# An antibody Fv against the helical face of an HMA domain

The binder covered two helices and their adjoining loops on an HMA domain-containing protein from Eubacteriales. All structures and effects on binding described here were predicted, not measured, and may be mistaken.

Target sequence: MSQIILKVEGMTCNHCKMRVEKALQGVSGVESVKVDLAAKEAVITGDVERDNLVKAIQNAGYSIVE

Starting antibody Fv: VH: QVQLVQSGAEVKKPGASVKVSCKASGYTSEVYFMNWMRQAPGQGLEWMGWIMLNNGLTTYADKFQGRVTFTLDTSISTAYMELSRLRSDDTAVYYCARENVPSGYIAYWGQGTLVTVSS VL: DVVMTQSPLSLPVTLGQPASISCRSSQSLVDSNGKASLHWYLQKPGQSPQLLIYLVSKRASGVPDRFSGSGSGTDFTLKISRVEAEDVGVYYCMQSHDYNPTFGQGTKLEIK

Computed backbone of the complex, before any changes:
Amino acid sequence: MSQIILKVEGMTCNHCKMRVEKALQGVSGVESVKVDLAAKEAVITGDVERDNLVKAIQNAGYSIVE
Amino acid sequence: QVQLVQSGAEVKKPGASVKVSCKASGYTSEVYFMNWMRQAPGQGLEWMGWIMLNNGLTTYADKFQGRVTFTLDTSISTAYMELSRLRSDDTAVYYCARENVPSGYIAYWGQGTLVTVSS
Amino acid sequence: DVVMTQSPLSLPVTLGQPASISCRSSQSLVDSNGKASLHWYLQKPGQSPQLLIYLVSKRASGVPDRFSGSGSGTDFTLKISRVEAEDVGVYYCMQSHDYNPTFGQGTKLEIK
């Protein structure tokens, strides 16, 4: 199971959730994206590099918590 | 400043399609989403959906799903909205508008494109 | 979708007098930071909508300070302290809190 979990700051509402989901869905190799607003997490599956996911989130205007 | 310049007014018959262009000019900010709205005569604003400018992924409002297609030509900084199987109640001014992130307010609006659908 | 309800829908006003427009949402627009993604637009006759107020109370660039916004939760208000002739047009509230943004029906401000 190729699963990456990212902690994302700045996702404060469903509109934000949709933006983050679309940004991540556009990354090559992503199979699924699930965003949990309460946990401030995005769960991504697929054959992807973490760095590409982080870049997509940052380009969408959000931050990653290390 | 960012300017959004739309294609000119169109007159169409019921059953036809229309493709409206929206070209960004001037300084381009870091707005990643192009929204499309319309406004029927004497009525309010209706959101049709958006296209993410960096990857071309779309979300369409349920009402327009299956009839609308958003596309991009990034080489000329132009977004397109195509609406098919036109009906008389599709007569409206159509707007492109760029959303500001992360607050989600619409910072920049095109001048609007009147599409008239009449038999 | 979040339903946005404006009142009044028609607002005749005498020049120099104050005006107030209400906007109510079908659900709370308060985010996890305590802020609300509620914005106001003015569409002057023959023009595209233009941003007036964002995030409840912040004036867009070039907007006179006679315009102010307030509110929280589901109830929001746009106020004009002294209406001028250039303020004529249709005012819309918009939420960008939920998945799909939605607009109020519009309030047409006219000089009587």

Binder residues are marked HC (heavy chain) or LC (light chain), with sequential numbering along each chain. Initially, the LC met the target loop at T12 and C13 and the start of the first helix at N14 and H15. The HC covered target M18, R19 and K22 on that helix and reached N59 and A60 on the second. Each variant was made from, and compared with, the best design so far, called the working design.

## The first helix and its surrounding CDRs

The first variant was HC T58S with LC P101F. HC T58, in CDR-H2, had hydrogen-bonded to target K22 through its backbone, while LC P101, in CDR-L3, had only grazed target H15. The pair was predicted to bind better and became the working design. Serine kept the backbone bond, phenylalanine packed against H15, and HC F33 gained contact with target A60. Aromatic packing may have helped, although neither mutation was tested alone.

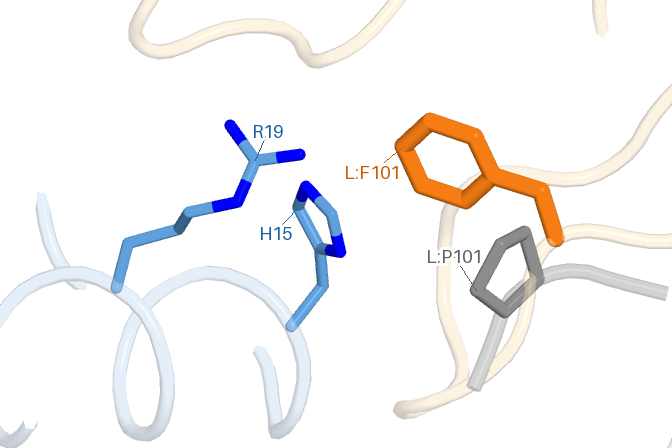
LC P101F beside target H15 and R19, with the old side chain gray, the new one orange and target residues blue. Dashes in these pictures mark polar contacts in a single prediction; the text counts only contacts that most of the models share.

HC T59N and LC S96D replaced a threonine resting on target M18 and a serine in marginal contact with target C13 and H15. Predicted affinity fell, and the variant was discarded. It could not be placed reliably on the target, so contacts offered no explanation.

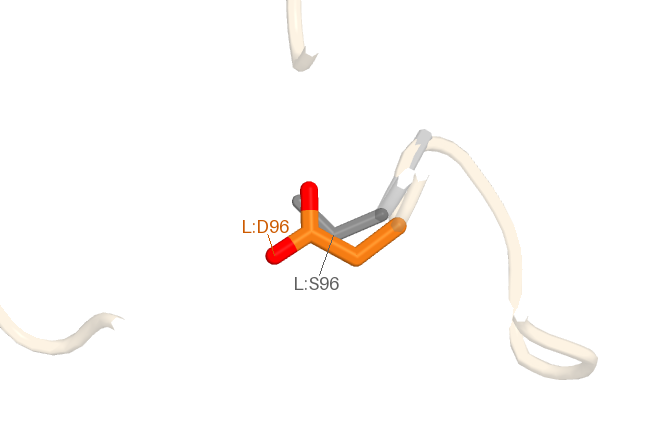
LC S96D laid onto the earlier design's pose, with no target residue near enough to draw.

HC E99Y changed the CDR-H3 glutamate that formed a salt bridge with target R19. By the model, this variant was far less likely to bind, and glutamate was retained. No dependable pose emerged, but a bulky, neutral ring probably left the arginine without its countercharge.

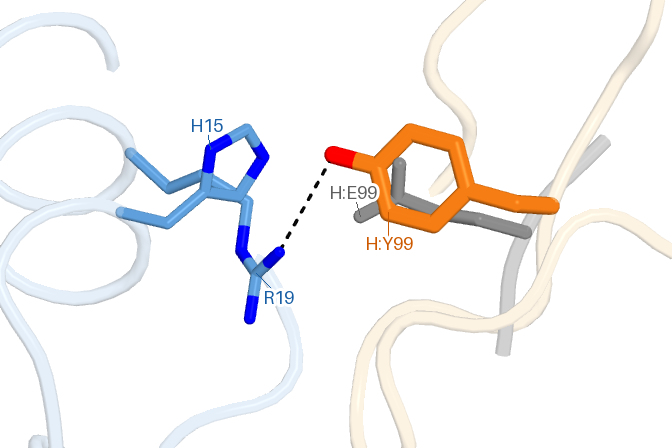
HC E99Y with target H15 and R19.

LC Y99F removed the hydroxyl from a CDR-L3 tyrosine lying against target N14 and M18. The modelled interaction was essentially unchanged, and the mutation was not adopted. Phenylalanine kept both contacts and made a backbone hydrogen bond to target H15, suggesting that the ring sufficed in this background.

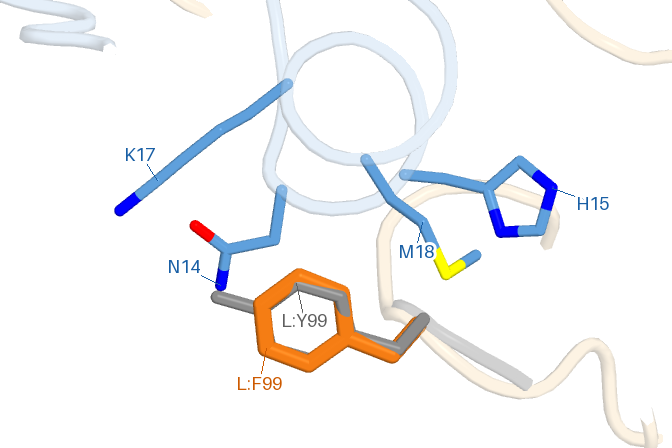
LC Y99F near target N14, H15, K17 and M18.

HC V31T was paired with LC D98L. The valine, in CDR-H1, had no consistent target contact, and the aspartate, in CDR-L3, brushed target N14 and H15. The variant was predicted to bind worse and was dropped. Its pose was uncertain; leucine may have suited the polar helix end poorly, but the two effects could not be separated.

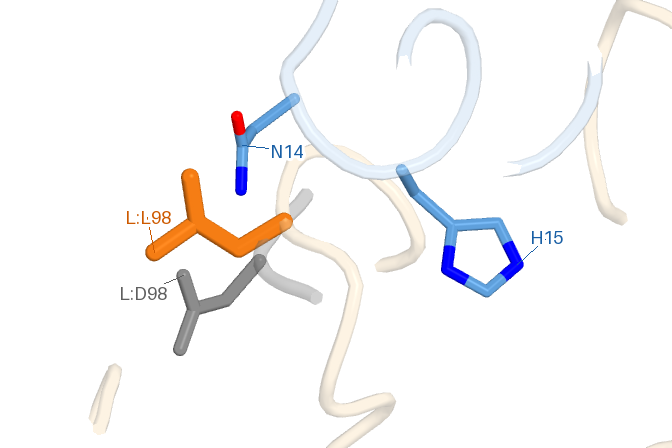
LC D98L with target N14 and H15.

## The target T12 loop and the surroundings of R19

HC M52V/G104L shortened a CDR-H2 residue packed against target K22 and A23 and added a side chain at a CDR-H3 position with no stable contact. Predicted affinity held level, and the working design stood. Leucine reached target C16 and R19, whereas valine scarcely met K22 and HC S58 lost its bond to that lysine. Gains and losses may have cancelled.

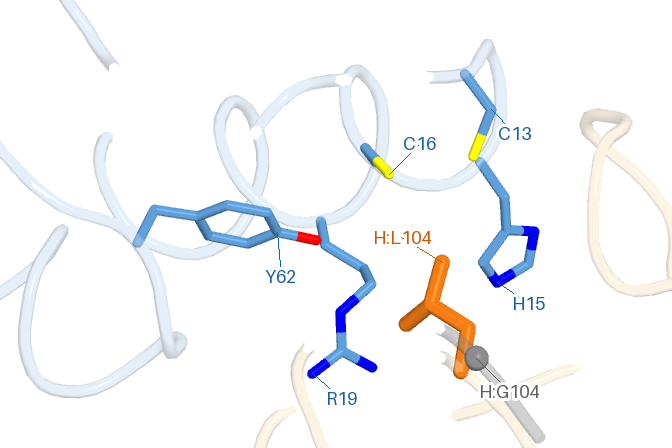
HC G104L among target C13, H15, C16, R19 and Y62.

In CDR-L1, LC S32N altered a serine joined to target T12 by a backbone-to-backbone hydrogen bond. The variant was predicted to bind about equally well and was set aside. Asparagine preserved that bond, packed against T12 and bonded to the backbone of target L37. The added polar contact may only have repaid the cost of displacing water.

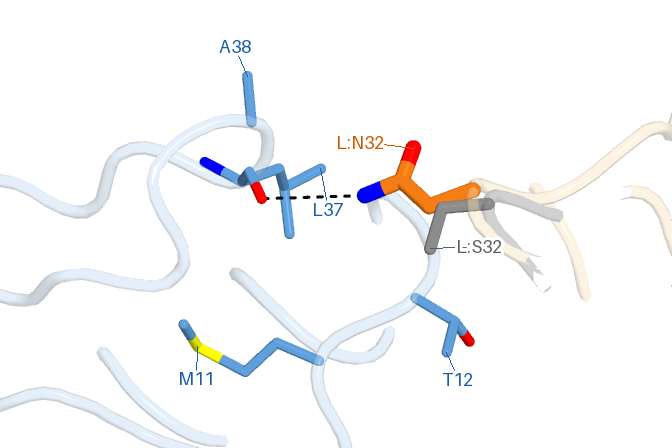
LC S32N beside target M11, T12, L37 and A38.

HC E99L with LC S96Q replaced the salt-bridge partner of target R19 and the serine bordering target C13 and H15. The modelled interaction became much weaker, and both were rejected. No reliable pose was obtained. Loss of the acid was the likely cause, given the result for HC E99Y, though the glutamine could have contributed.

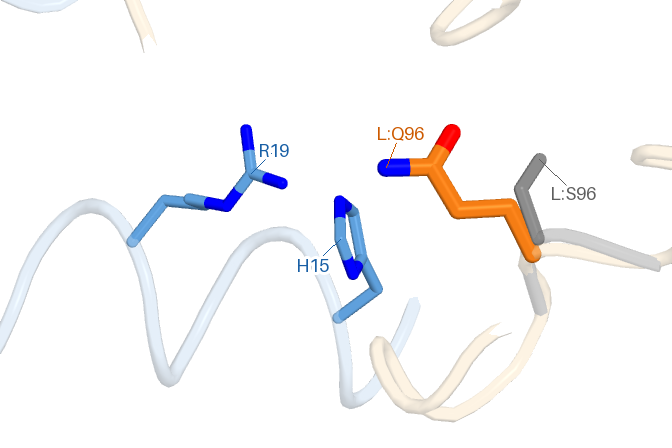
LC S96Q laid onto the earlier design's pose, with target H15 and R19.

LC D31W put tryptophan in place of an aspartate that touched and hydrogen-bonded to target T12. By the model, binding was about as likely as before, and aspartate stayed. Tryptophan found no lasting contact, and LC S32 lost its backbone bond to T12, suggesting that these peripheral bonds contributed little net stability.

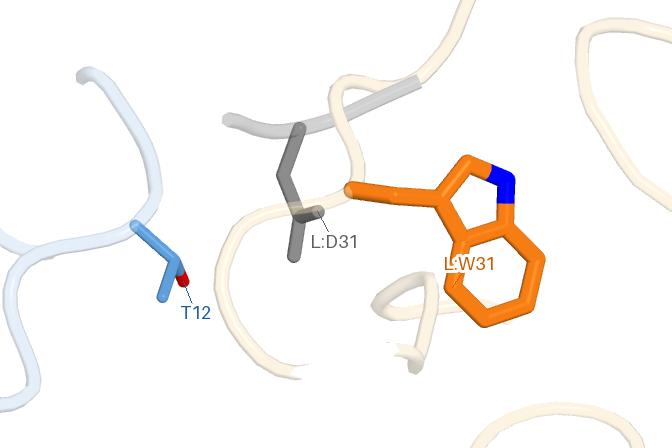
LC D31W with target T12.

HC F33D exchanged a CDR-H1 ring, packed against target R19 and A60, for an acid. Predicted affinity hardly moved, so the mutation was not kept. Aspartate formed a salt bridge with R19 while HC E99 lost its own, and HC N54 and N55 gained bonds to the target backbone. The arginine appeared to have traded one acidic partner for another.

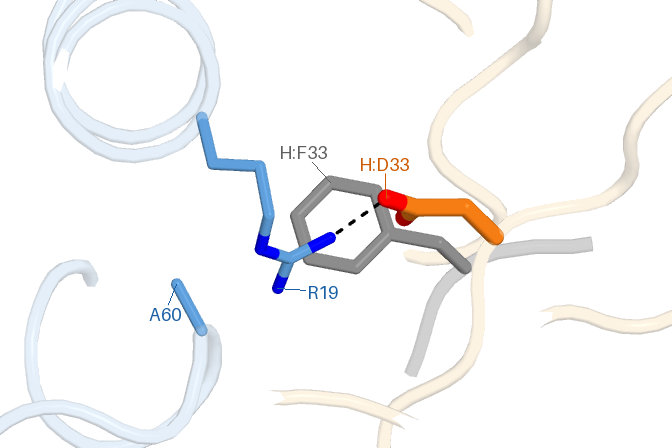
HC F33D near target R19 and A60.

LC D98S placed a small polar residue where aspartate lightly touched target N14 and H15. The variant was predicted to bind neither better nor worse and was not carried forward. Serine bonded to H15 through its backbone, so the negative charge seemed dispensable here.

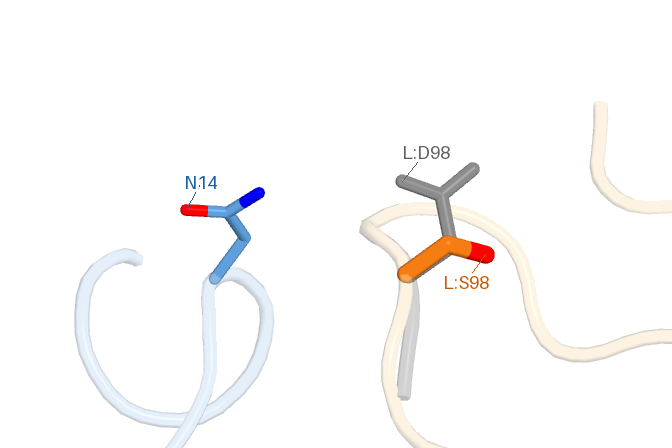
LC D98S beside target N14.

LC N33W enlarged a CDR-L1 residue that just reached target T12. The modelled interaction stayed at about the same strength, leaving the working design in place. Tryptophan packed against T12, but the backbone bond from LC S32 disappeared, possibly offsetting the added contact.

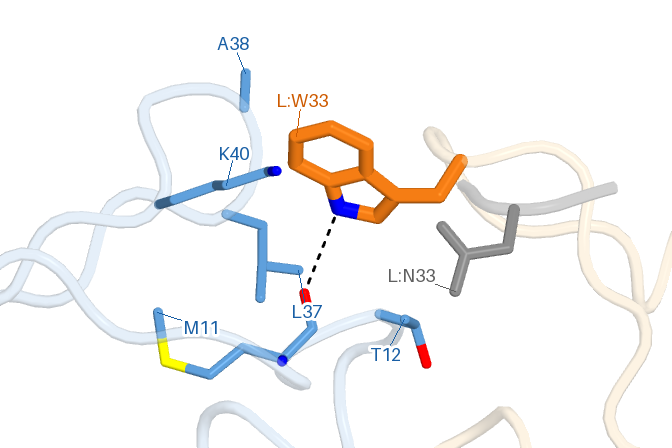
LC N33W with target M11, T12, L37, A38 and K40.

HC N35E and LC N33A replaced asparagines that skimmed target R19 and T12, respectively. There was no appreciable change in predicted affinity, and neither was retained. Glutamate added a salt bridge to R19, while alanine remained at the fringe of T12. An arginine already paired with HC E99 may have had little to gain from another acid.

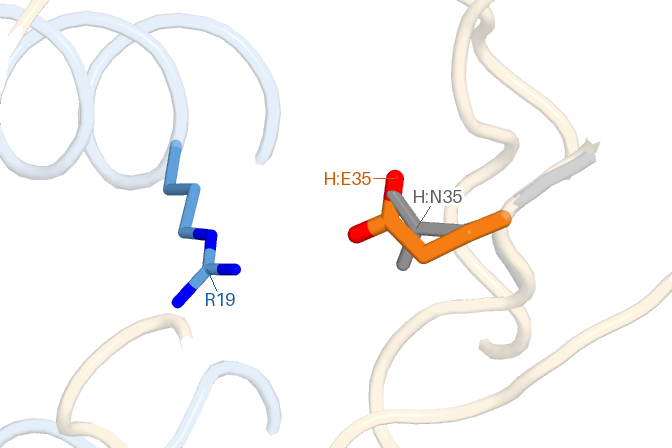
HC N35E with target R19.

## The second helix and the LC edge

In CDR-H2, HC N54Y replaced an asparagine in faint contact with target N59. Predicted affinity rose, and the mutation entered the working design. Tyrosine both packed against N59 and hydrogen-bonded to it. Its longer side chain probably spanned a gap to the second helix, offering a broad surface along with a polar group suited to the target's amide.

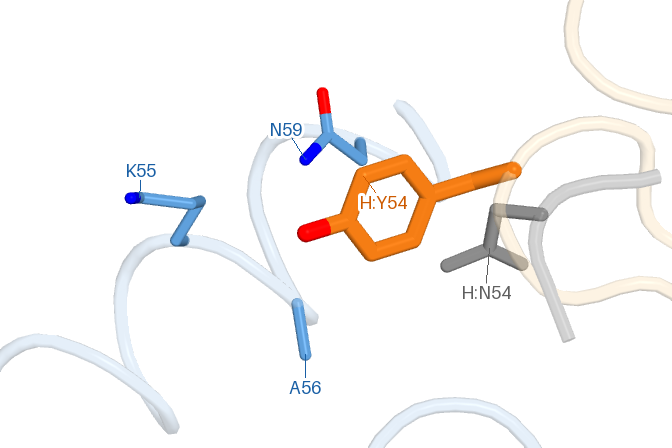
HC N54Y beside target K55, A56 and N59.

HC N100E was combined with LC S32T. The CDR-H3 asparagine had no persistent target contact, while the serine lay against target T12 and shared a backbone hydrogen bond with it. This variant was more likely to bind, by the model, and both mutations were kept. Threonine preserved the serine's contacts, LC N33 settled against T12, and glutamate still made no regular contact. These small differences did not clearly explain the gain or identify its source.

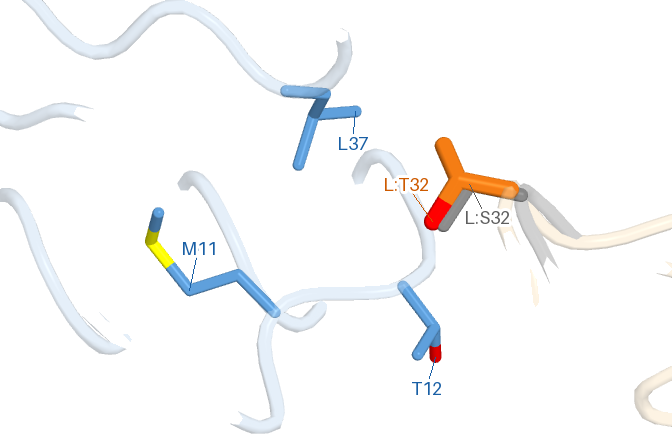
LC S32T near target M11, T12 and L37.

HC Y32T with LC D98N changed a CDR-H1 tyrosine covering target N59, A60 and G61 and an aspartate hydrogen-bonded to target N14 and H15. The modelled interaction weakened, and the pair was discarded. Asparagine kept both bonds, but threonine hardly reached the tyrosine's patch, and LC N33 lost its packing against target T12. Loss of the aromatic cover was the more plausible cause, although it was not isolated.

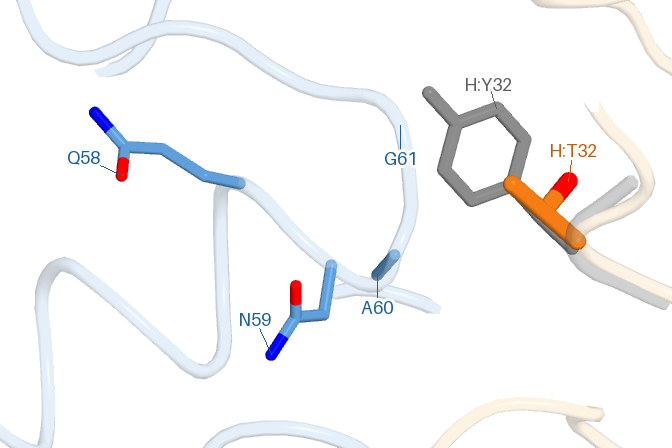
HC Y32T with target Q58, N59, A60 and G61.

LC S37L introduced leucine at a CDR-L1 position where serine had no sustained target contact. The variant was predicted to bind better and became the working design. Leucine packed against target C13, and LC T32 gained a hydrogen bond to the backbone of target T12. Nonpolar contact with the cysteine probably helped outweigh the loss of LC N33 packing and of the bond between LC D98 and target N14.

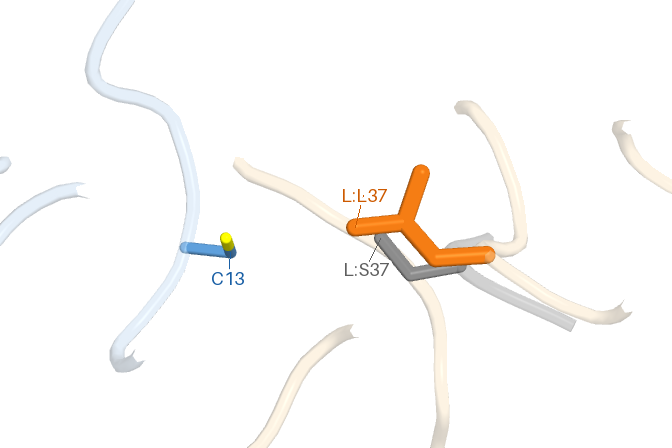
LC S37L beside target C13.

HC Y54N with LC Y99F altered two tyrosines, the first packed and bonded to target N59 and the second resting on target N14 and M18. Predicted affinity fell sharply, and both tyrosines stayed. Asparagine touched N59 without the hydrogen bond, phenylalanine kept M18 but lost N14, and HC M52 and L57 lost their packing against target K22. The earlier single mutations pointed to the HC reversion, although the LC hydroxyl may have mattered more in this background.

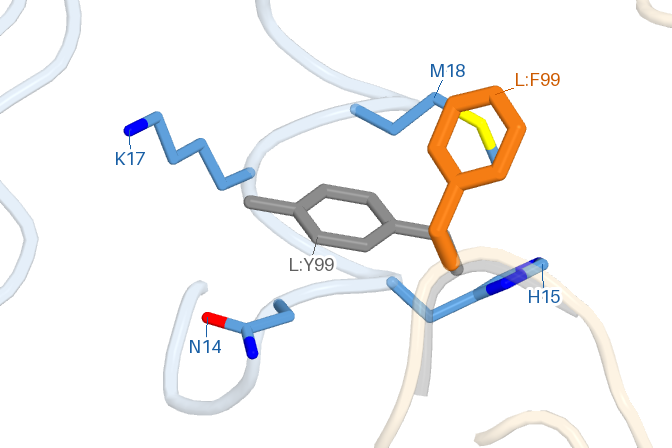
LC Y99F with target N14, H15, K17 and M18.

## The whole interface

The best design carried HC N54Y/T58S/N100E and LC S32T/S37L/P101F. It was predicted to bind far better than the starting Fv, with a confidently modelled interface.

Final sequence: VH: QVQLVQSGAEVKKPGASVKVSCKASGYTSEVYFMNWMRQAPGQGLEWMGWIMLYNGLSTYADKFQGRVTFTLDTSISTAYMELSRLRSDDTAVYYCAREEVPSGYIAYWGQGTLVTVSS VL: DVVMTQSPLSLPVTLGQPASISCRSSQSLVDTNGKALLHWYLQKPGQSPQLLIYLVSKRASGVPDRFSGSGSGTDFTLKISRVEAEDVGVYYCMQSHDYNFTFGQGTKLEIK

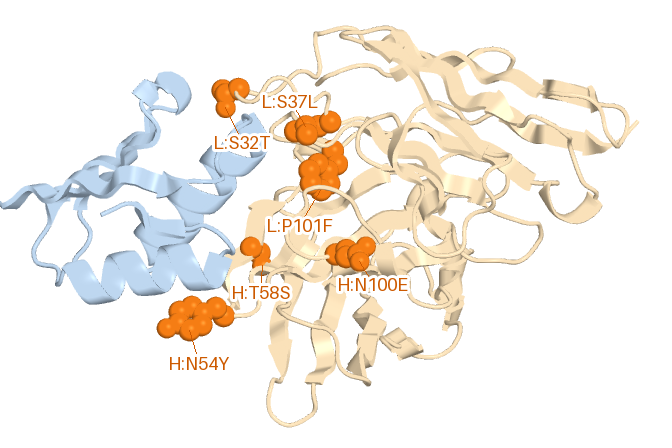
The final complex, with the target pale blue, the binder pale orange and side chains that differ from the start as orange spheres.

The predictions favored an acidic partner for target R19, supplied by HC E99, within a largely aromatic surface. HC F33 and W50 flanked the arginine, HC W47 and LC F101 met target H15, and LC Y99 covered target N14 and M18. Backbone hydrogen bonds from LC T32, H97 and D98 held the target's loop and helix start, while HC M52, L57 and S58 engaged target K22.

At the edges, the individually supported gains came from longer side chains at positions with little previous contact: tyrosine at HC 54 for target N59, and leucine at LC 37 for target C13. A large ring at HC 32 also appeared preferable over target N59 to G61.

The predictions argued against replacing HC E99 with a neutral, hydrophobic residue and, less certainly because the mutations were paired, against shortening HC Y32, enlarging LC S96 or placing leucine at LC 98. Extra acids around target R19 and tryptophans beside target T12 brought no predicted benefit, so a new contact alone was not enough to expect stronger binding.